Interviewer: The target is a bacterial ester cyclase: MSVDIREIARRDREELWNKGDLSVADEIIAPNCVHHINDPITPALGTGPEGAKKAVSTYRHAFPDLHITIEDMIAEGDRVVVRWTSRGTHNGELMGFPPTHMKITVTGIDIYRIAEGRIQEFWLNWDTMGFMQQLGLEPLPARAMA

The starting binder is: GVEESVEYIRSVAKFFEHILAGGNEGFNYWFRQAILNQILKRLAKMSVEEALEFLRRLREIYKDVDEEVVRDIEKLIRMYEKKAQ

Computed backbone of the complex, before any changes:
Amino acid sequence: MSVDIREIARRDREELWNKGDLSVADEIIAPNCVHHINDPITPALGTGPEGAKKAVSTYRHAFPDLHITIEDMIAEGDRVVVRWTSRGTHNGELMGFPPTHMKITVTGIDIYRIAEGRIQEFWLNWDTMGFMQQLGLEPLPARAMA
Amino acid sequence: GVEESVEYIRSVAKFFEHILAGGNEGFNYWFRQAILNQILKRLAKMSVEEALEFLRRLREIYKDVDEEVVRDIEKLIRMYEKKAQ
Repeated sequence: MSVDIREIARRDREELWNKGDLSVADEIIAPNCVHHINDPITPALGTGPEGAKKAVSTYRHAFPDLHITIEDMIAEGDRVVVRWTSRGTHNGELMGFPPTHMKITVTGIDIYRIAEGRIQEFWLNWDTMGFMQQLGLEPLPARAMA
Repeated sequence: GVEESVEYIRSVAKFFEHILAGGNEGFNYWFRQAILNQILKRLAKMSVEEALEFLRRLREIYKDVDEEVVRDIEKLIRMYEKKAQ
């Protein structure tokens, strides 16, 4: 029985993240899944679904209205690429940082390698600097240094 | 006021400890500049007396967090002590 790998990527974004349905992680993420996240903010995910559940819980606690829009989804071979936009309001604590009530909008790209109906490898790059700047944490402007 | 500004910068220190644990030197440098920017924005709205209270409390918060931030705070304290004379 074949599984549409686009459906696995959709469930990651729309069910796991948008609805916070953590049991979906156990269904769609392989026990040995390797996460490649170039992100100095998000705690290390380790392998398998548990790190993903922790990341979802962390960000949804900080942003209870978090919503990810899938902008593009491209599948080729065993890979799915999702270009997304995430919106939320910083109304909860984020790793010791109290709510700022700022509305944020950031973008990112996921790459999924899917086999046997489950995510085996995951790559993520997203606008972490834009995220921090929108929360009010930005370096001195370049003109201030001139 | 000063109390609100101290509590904001204290919460940033907690977040920075998490960032420091990651060991990314480039991001740590960037984040130090963001902390300094927040300190300077708040100082711009304070009297000399308020600024000294604020900076001395920040020195205590950051002394076990990051030496480079403390050095910047100490430079600012010296500037404001001179202005108070």

Designer: Every structure and outcome here is a computational prediction, with nothing measured in an assay.

Interviewer: What does the first trial, K41Y in the binder's second helix, do?

Designer: It scores below the start. Binder K41 forms a salt bridge with target E138, which neutral tyrosine cannot reproduce. The variant has no reliably modelled pose, though, so the cause is uncertain.

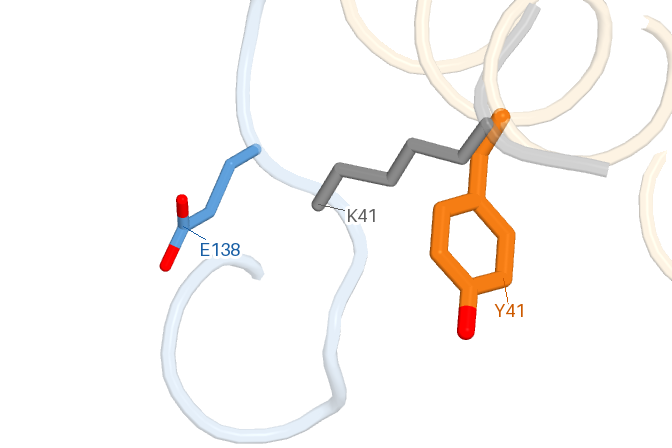
K41Y beside target E138, with the old side chain gray, the new one orange and the target blue. Each close-up shows one of several predicted models, with close polar atoms joined by dashes; some don't hold up in repeat predictions, and the text doesn't count them.

Interviewer: And A34F, in the same helix?

Designer: A predicted loss. The binder's small alanine sits against target L137 and E138. A phenyl ring may crowd that loop, but the prediction cannot place this variant with confidence.

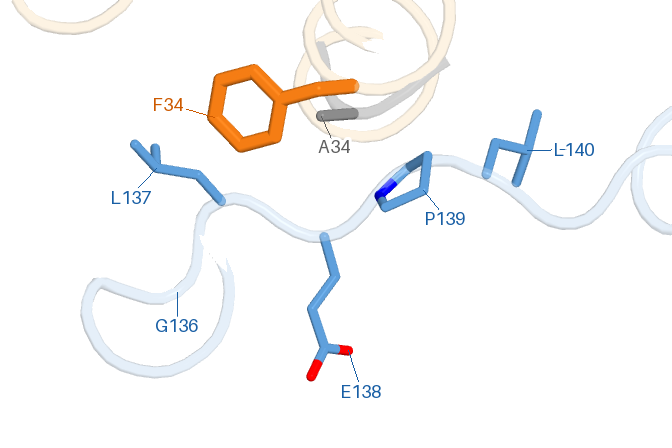
A34F with target residues G136 to L140.

Interviewer: How about I19L, in the first helix, together with A34V?

Designer: The pair scores about level with the start, which stays the current lead. Leucine keeps isoleucine's contact with target I41 and adds P40, while valine adds target P139 to alanine's contacts. Binder F31 loses touch with target L137.

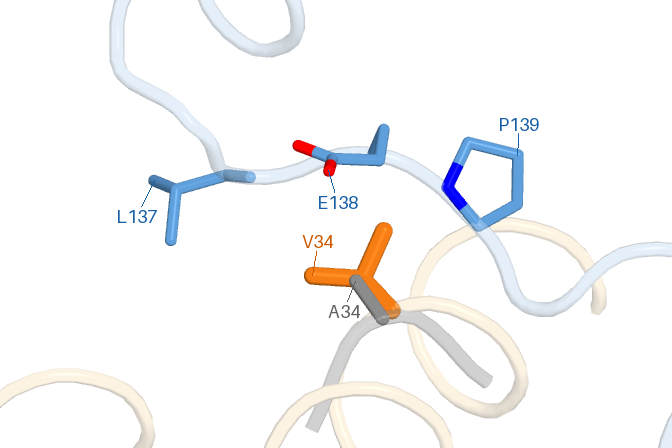
A34V with target L137, E138 and P139.

Interviewer: What about A34R?

Designer: It comes out behind in the prediction. A long, charged side chain may fit poorly where alanine meets target L137 and E138, although there is no dependable pose to confirm that.

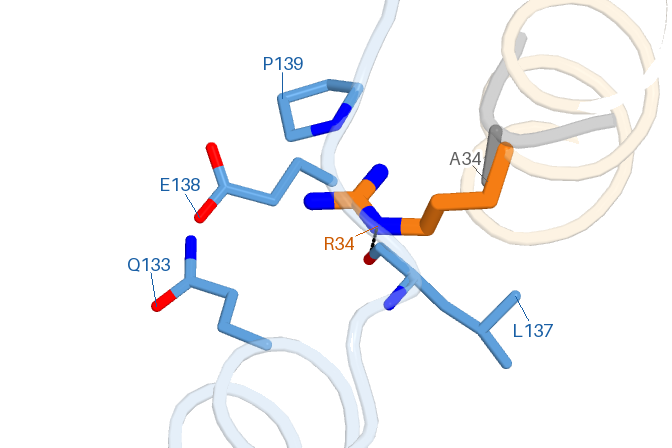
A34R with target Q133, L137, E138 and P139.

Interviewer: And A34V alone?

Designer: A predicted gain, and it becomes the current lead. Valine keeps target L137 and E138 and reaches P139, suggesting that a compact, branched hydrophobe fills this spot better. The gain comes even though binder V12 leaves target L137 and binder K41 loses its salt bridge. By comparison, I19L seems to have cancelled the benefit earlier.

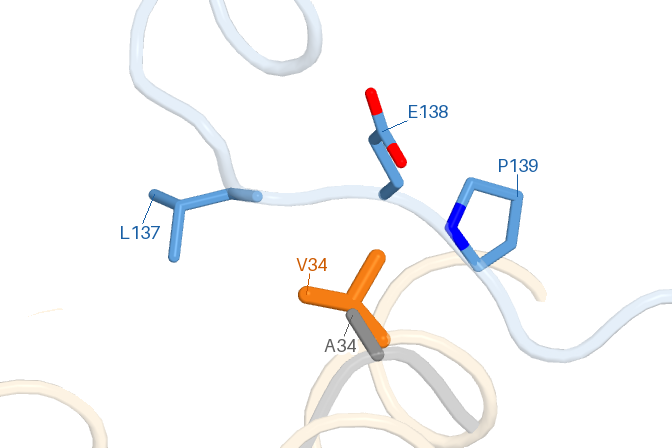
A34V beside target L137, E138 and P139.

Interviewer: With valine carried forward, what does I19R do?

Designer: It scores below the current lead. Isoleucine now only grazes target P40 and M132. Arginine rests against P40, and binder V12 and F16 gain contacts, but binder S11, F15 and H18 lose target P98, M132 and M95, respectively. The first helix may shift to accommodate a charge near this nonpolar surface.

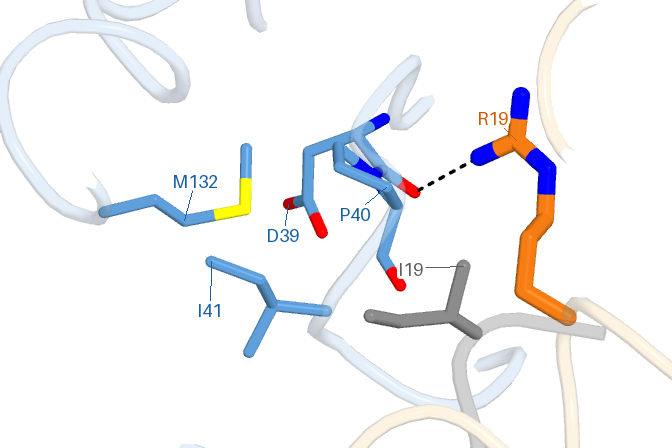
I19R with target D39, P40, I41 and M132.

Interviewer: What happens with H18N, in the first helix, plus V34A?

Designer: That combination comes out behind. Asparagine keeps histidine's contact with target M95 and adds a hydrogen bond to its backbone, while alanine gives up target E138 and P139, keeping L137. Undoing the valine plausibly contributes, and H18N's own effect is unresolved.

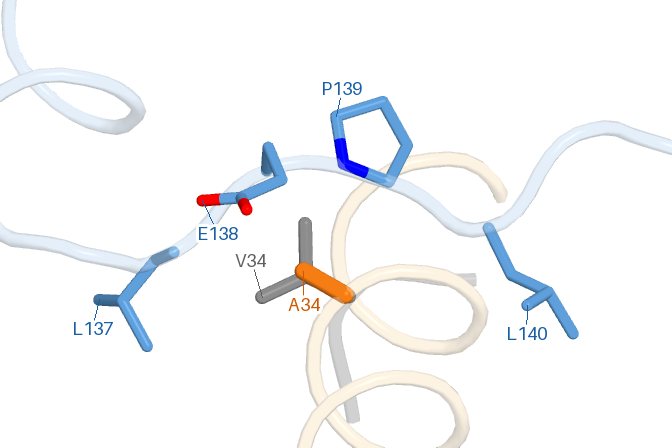
V34A with target residues L137 to L140.

Interviewer: How does F15L, also in the first helix, fare?

Designer: It comes out ahead in the prediction and is carried forward. Phenylalanine touches target I41, L94, M95, F97, M132 and L137, whereas leucine keeps just F97 and M132. Meanwhile binder F27 gains target T128 and M129. The smaller hydrophobe may let the second helix settle better, so a residue's own contacts can be a poor guide to its worth.

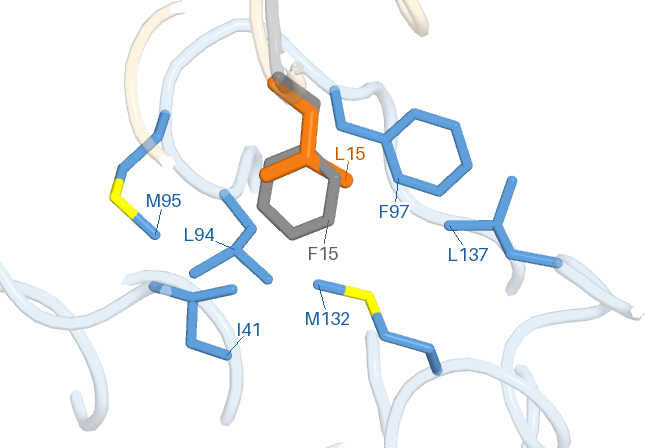
F15L among target I41, L94, M95, F97, M132 and L137.

Interviewer: And G22Q with I77A?

Designer: Together they score above the current lead, and both are kept. Glycine, in the first helix, has no lasting target contact. Glutamine lies against target P40 and P43 and hydrogen-bonds to the backbone of A44, a role suited to its long, amide-tipped side chain. Binder L15, N24 and F27 also gain target M95, P40 and I41, respectively. Position 77, in the fourth helix, has no consistent target contact either way, but neither mutation is tested alone, so the credit stays with the pair.

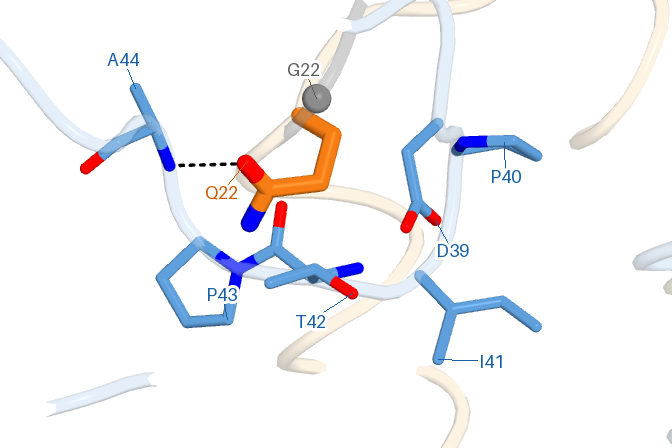
G22Q with target residues D39 to A44.

Interviewer: What about H18N with W30Y?

Designer: A large predicted loss. Binder W30, in the second helix, spans target M129, M132, Q133 and P139. Tyrosine drops Q133 and hydrogen-bonds to the backbone of target L137, while asparagine leaves target M95 for a bond to the backbone of T42. Binder K14, L15 and Q22 lose contacts too. The new hydrogen bonds apparently fail to repay the lost packing, though the blame cannot be divided.

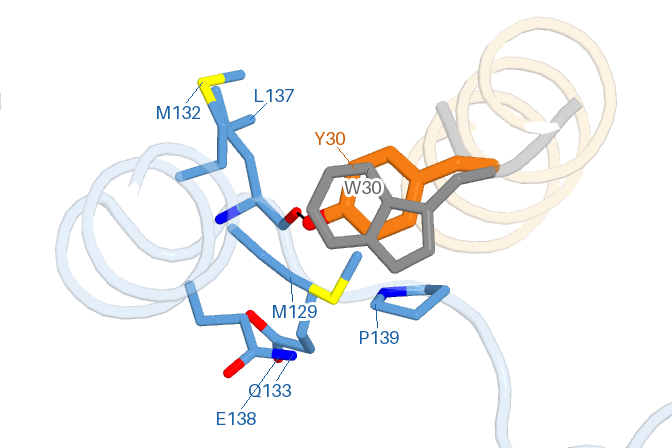
W30Y with target M129, M132, Q133 and L137 to P139.

Interviewer: What does L15P do?

Designer: It scores far below the current lead. Leucine touches target M95, F97 and M132, and proline retains only F97. Proline also lacks the backbone hydrogen that helices rely on, so it probably distorts the first helix. Consistent with that, binder S11, H18 and Q22 lose contacts while others appear along the helix.

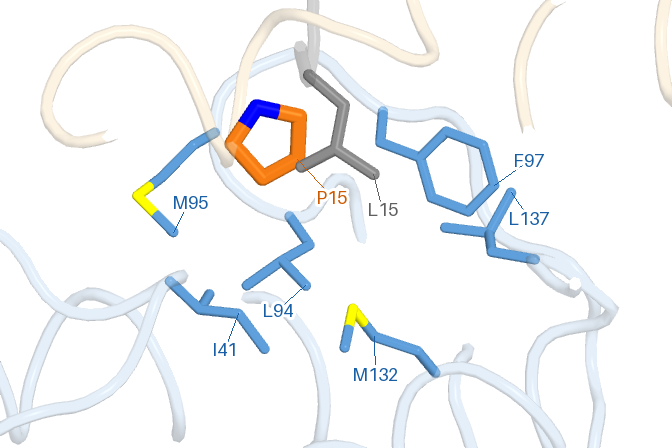
L15P among target I41, L94, M95, F97, M132 and L137.

Interviewer: And S11T with K14Y, along that helix?

Designer: The pair comes out far behind. Serine meets target F97 and P98, but threonine keeps only P98, and tyrosine loses lysine's contact with target G96. Binder V12, L15 and Q22 also shed contacts. Added bulk may unseat the helix from this loop, and either mutation could be responsible.

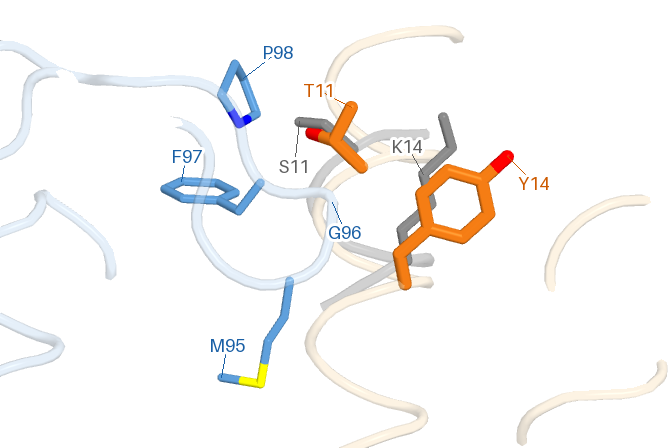
S11T and K14Y with target residues M95 to P98.

Interviewer: How about Q38I, in the second helix?

Designer: The prediction is essentially unchanged, so the current lead stays. Glutamine hydrogen-bonds to the backbone of target G136, while isoleucine cannot and merely brushes target L137. That bond seems to contribute little.

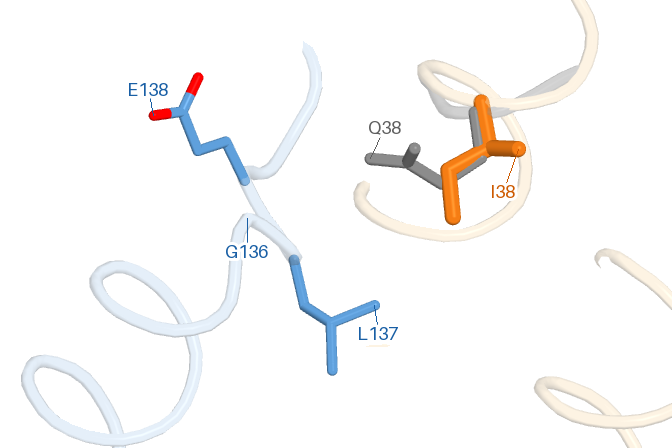
Q38I with target G136, L137 and E138.

Interviewer: What if F27Y and W30Y go into that helix together?

Designer: The predicted loss is large. Binder F27 lies against nonpolar target P40, I41 and M129. Tyrosine there keeps P40 but trades the others for N38 and D39, bonding to their backbones. Position 30 again loses target Q133, and binder L15 loses target M132. The hydroxyl at 27 may draw the ring off its hydrophobic patch, but its effect is not isolated.

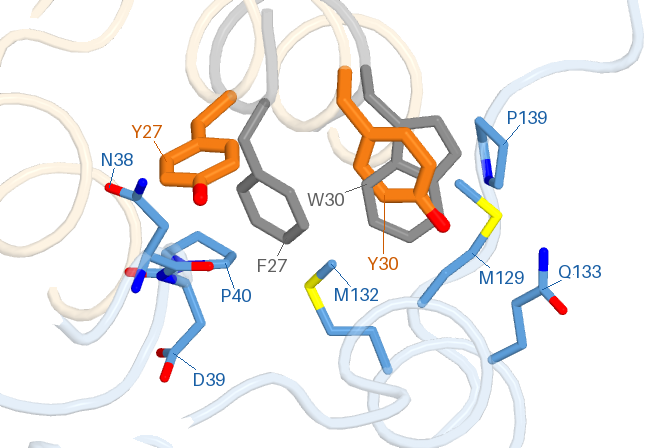
F27Y and W30Y with target N38, D39, P40, M129, M132, Q133 and P139.

Interviewer: And I9L with W30Y?

Designer: That scores below the current lead. Position 9, in the first helix, makes no stable target contact before or after. Tyrosine keeps target M129 and P139 but loses M132 and Q133, and binder Q22 exchanges target P43 and A44 for I41. Every variant with W30Y falls behind, which suggests that tryptophan's broader ring matters, although another mutation always accompanies it.

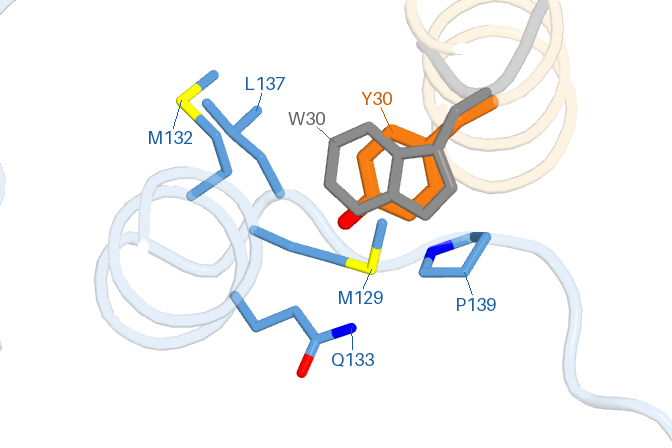
W30Y with target M129, M132, Q133, L137 and P139.

Interviewer: What does V34R give?

Designer: It comes out far behind in the prediction. Arginine touches target L137, E138 and P139 just as valine does, but binder W30 loses target Q133 and P139, and binder F27 loses target M129. The long side chain seems to disturb its neighbours' packing.

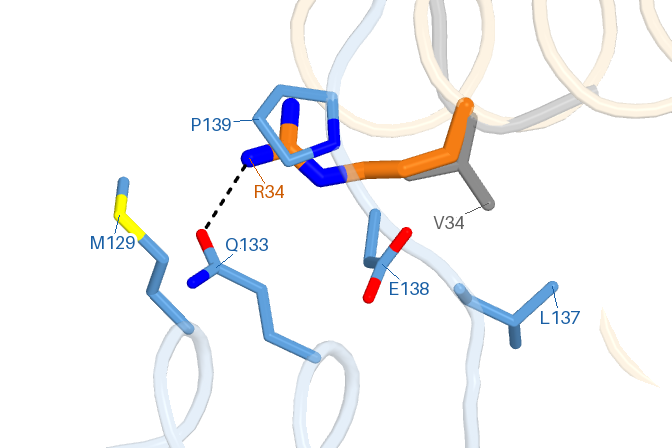
V34R with target M129, Q133, L137, E138 and P139.

Interviewer: And L15S with Q22V?

Designer: A large predicted loss. Small, polar serine only skims target M95, G96 and F97, where leucine nestles against M95, F97 and M132. Valine keeps target P40 but loses P43 and the A44 hydrogen bond, and binder F27 loses target M129. Both mutations remove interactions, so either may contribute.

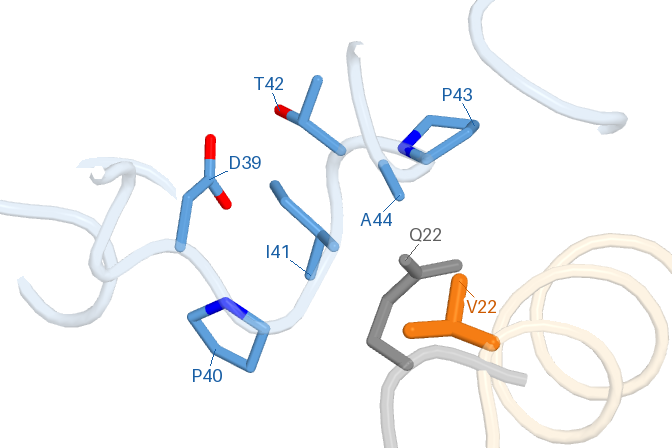
Q22V with target residues D39 to A44.

Interviewer: Which design ranks highest overall?

Designer: The one carrying F15L, G22Q, A34V and I77A, which scores far above the start and has a confidently predicted interface: GVEESVEYIRSVAKLFEHILAQGNEGFNYWFRQVILNQILKRLAKMSVEEALEFLRRLREIYKDVDEEVVRDIEKLARMYEKKAQ

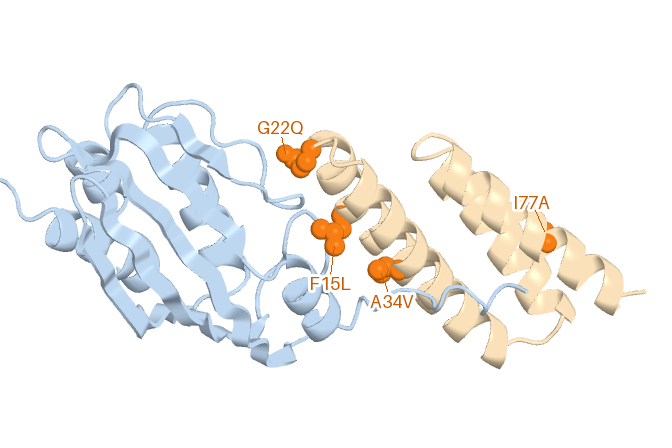
The final complex, with the target pale blue, the binder pale orange and side chains that differ from the start as orange spheres.

Interviewer: So what does this target want from a binder?

Designer: The predictions favor two helices presenting well-sized hydrophobic side chains to a surface made mostly of loops. On the first, they prefer leucine at 15, against target M95, F97 and M132, over phenylalanine or proline. Glutamine at 22, favored together with alanine at 77, reaches target P40, P43 and the A44 backbone. Binder S11, K14 and H18 line the target loop from M95 to P98.

On the second helix, they favor compact valine at 34, against target L137 to P139, and lysine over tyrosine at 41, near target E138. Paired mutations also support keeping phenylalanine at 27 for target P40, I41 and M129, and tryptophan at 30 for target M129, M132, Q133 and P139.

They disfavor bulky side chains at 34, arginine at 19 and proline at 15. Less certainly, they also disfavor added bulk at 11 and 14, serine at 15 with valine at 22, and hydrogen bonds gained at the expense of hydrophobic packing.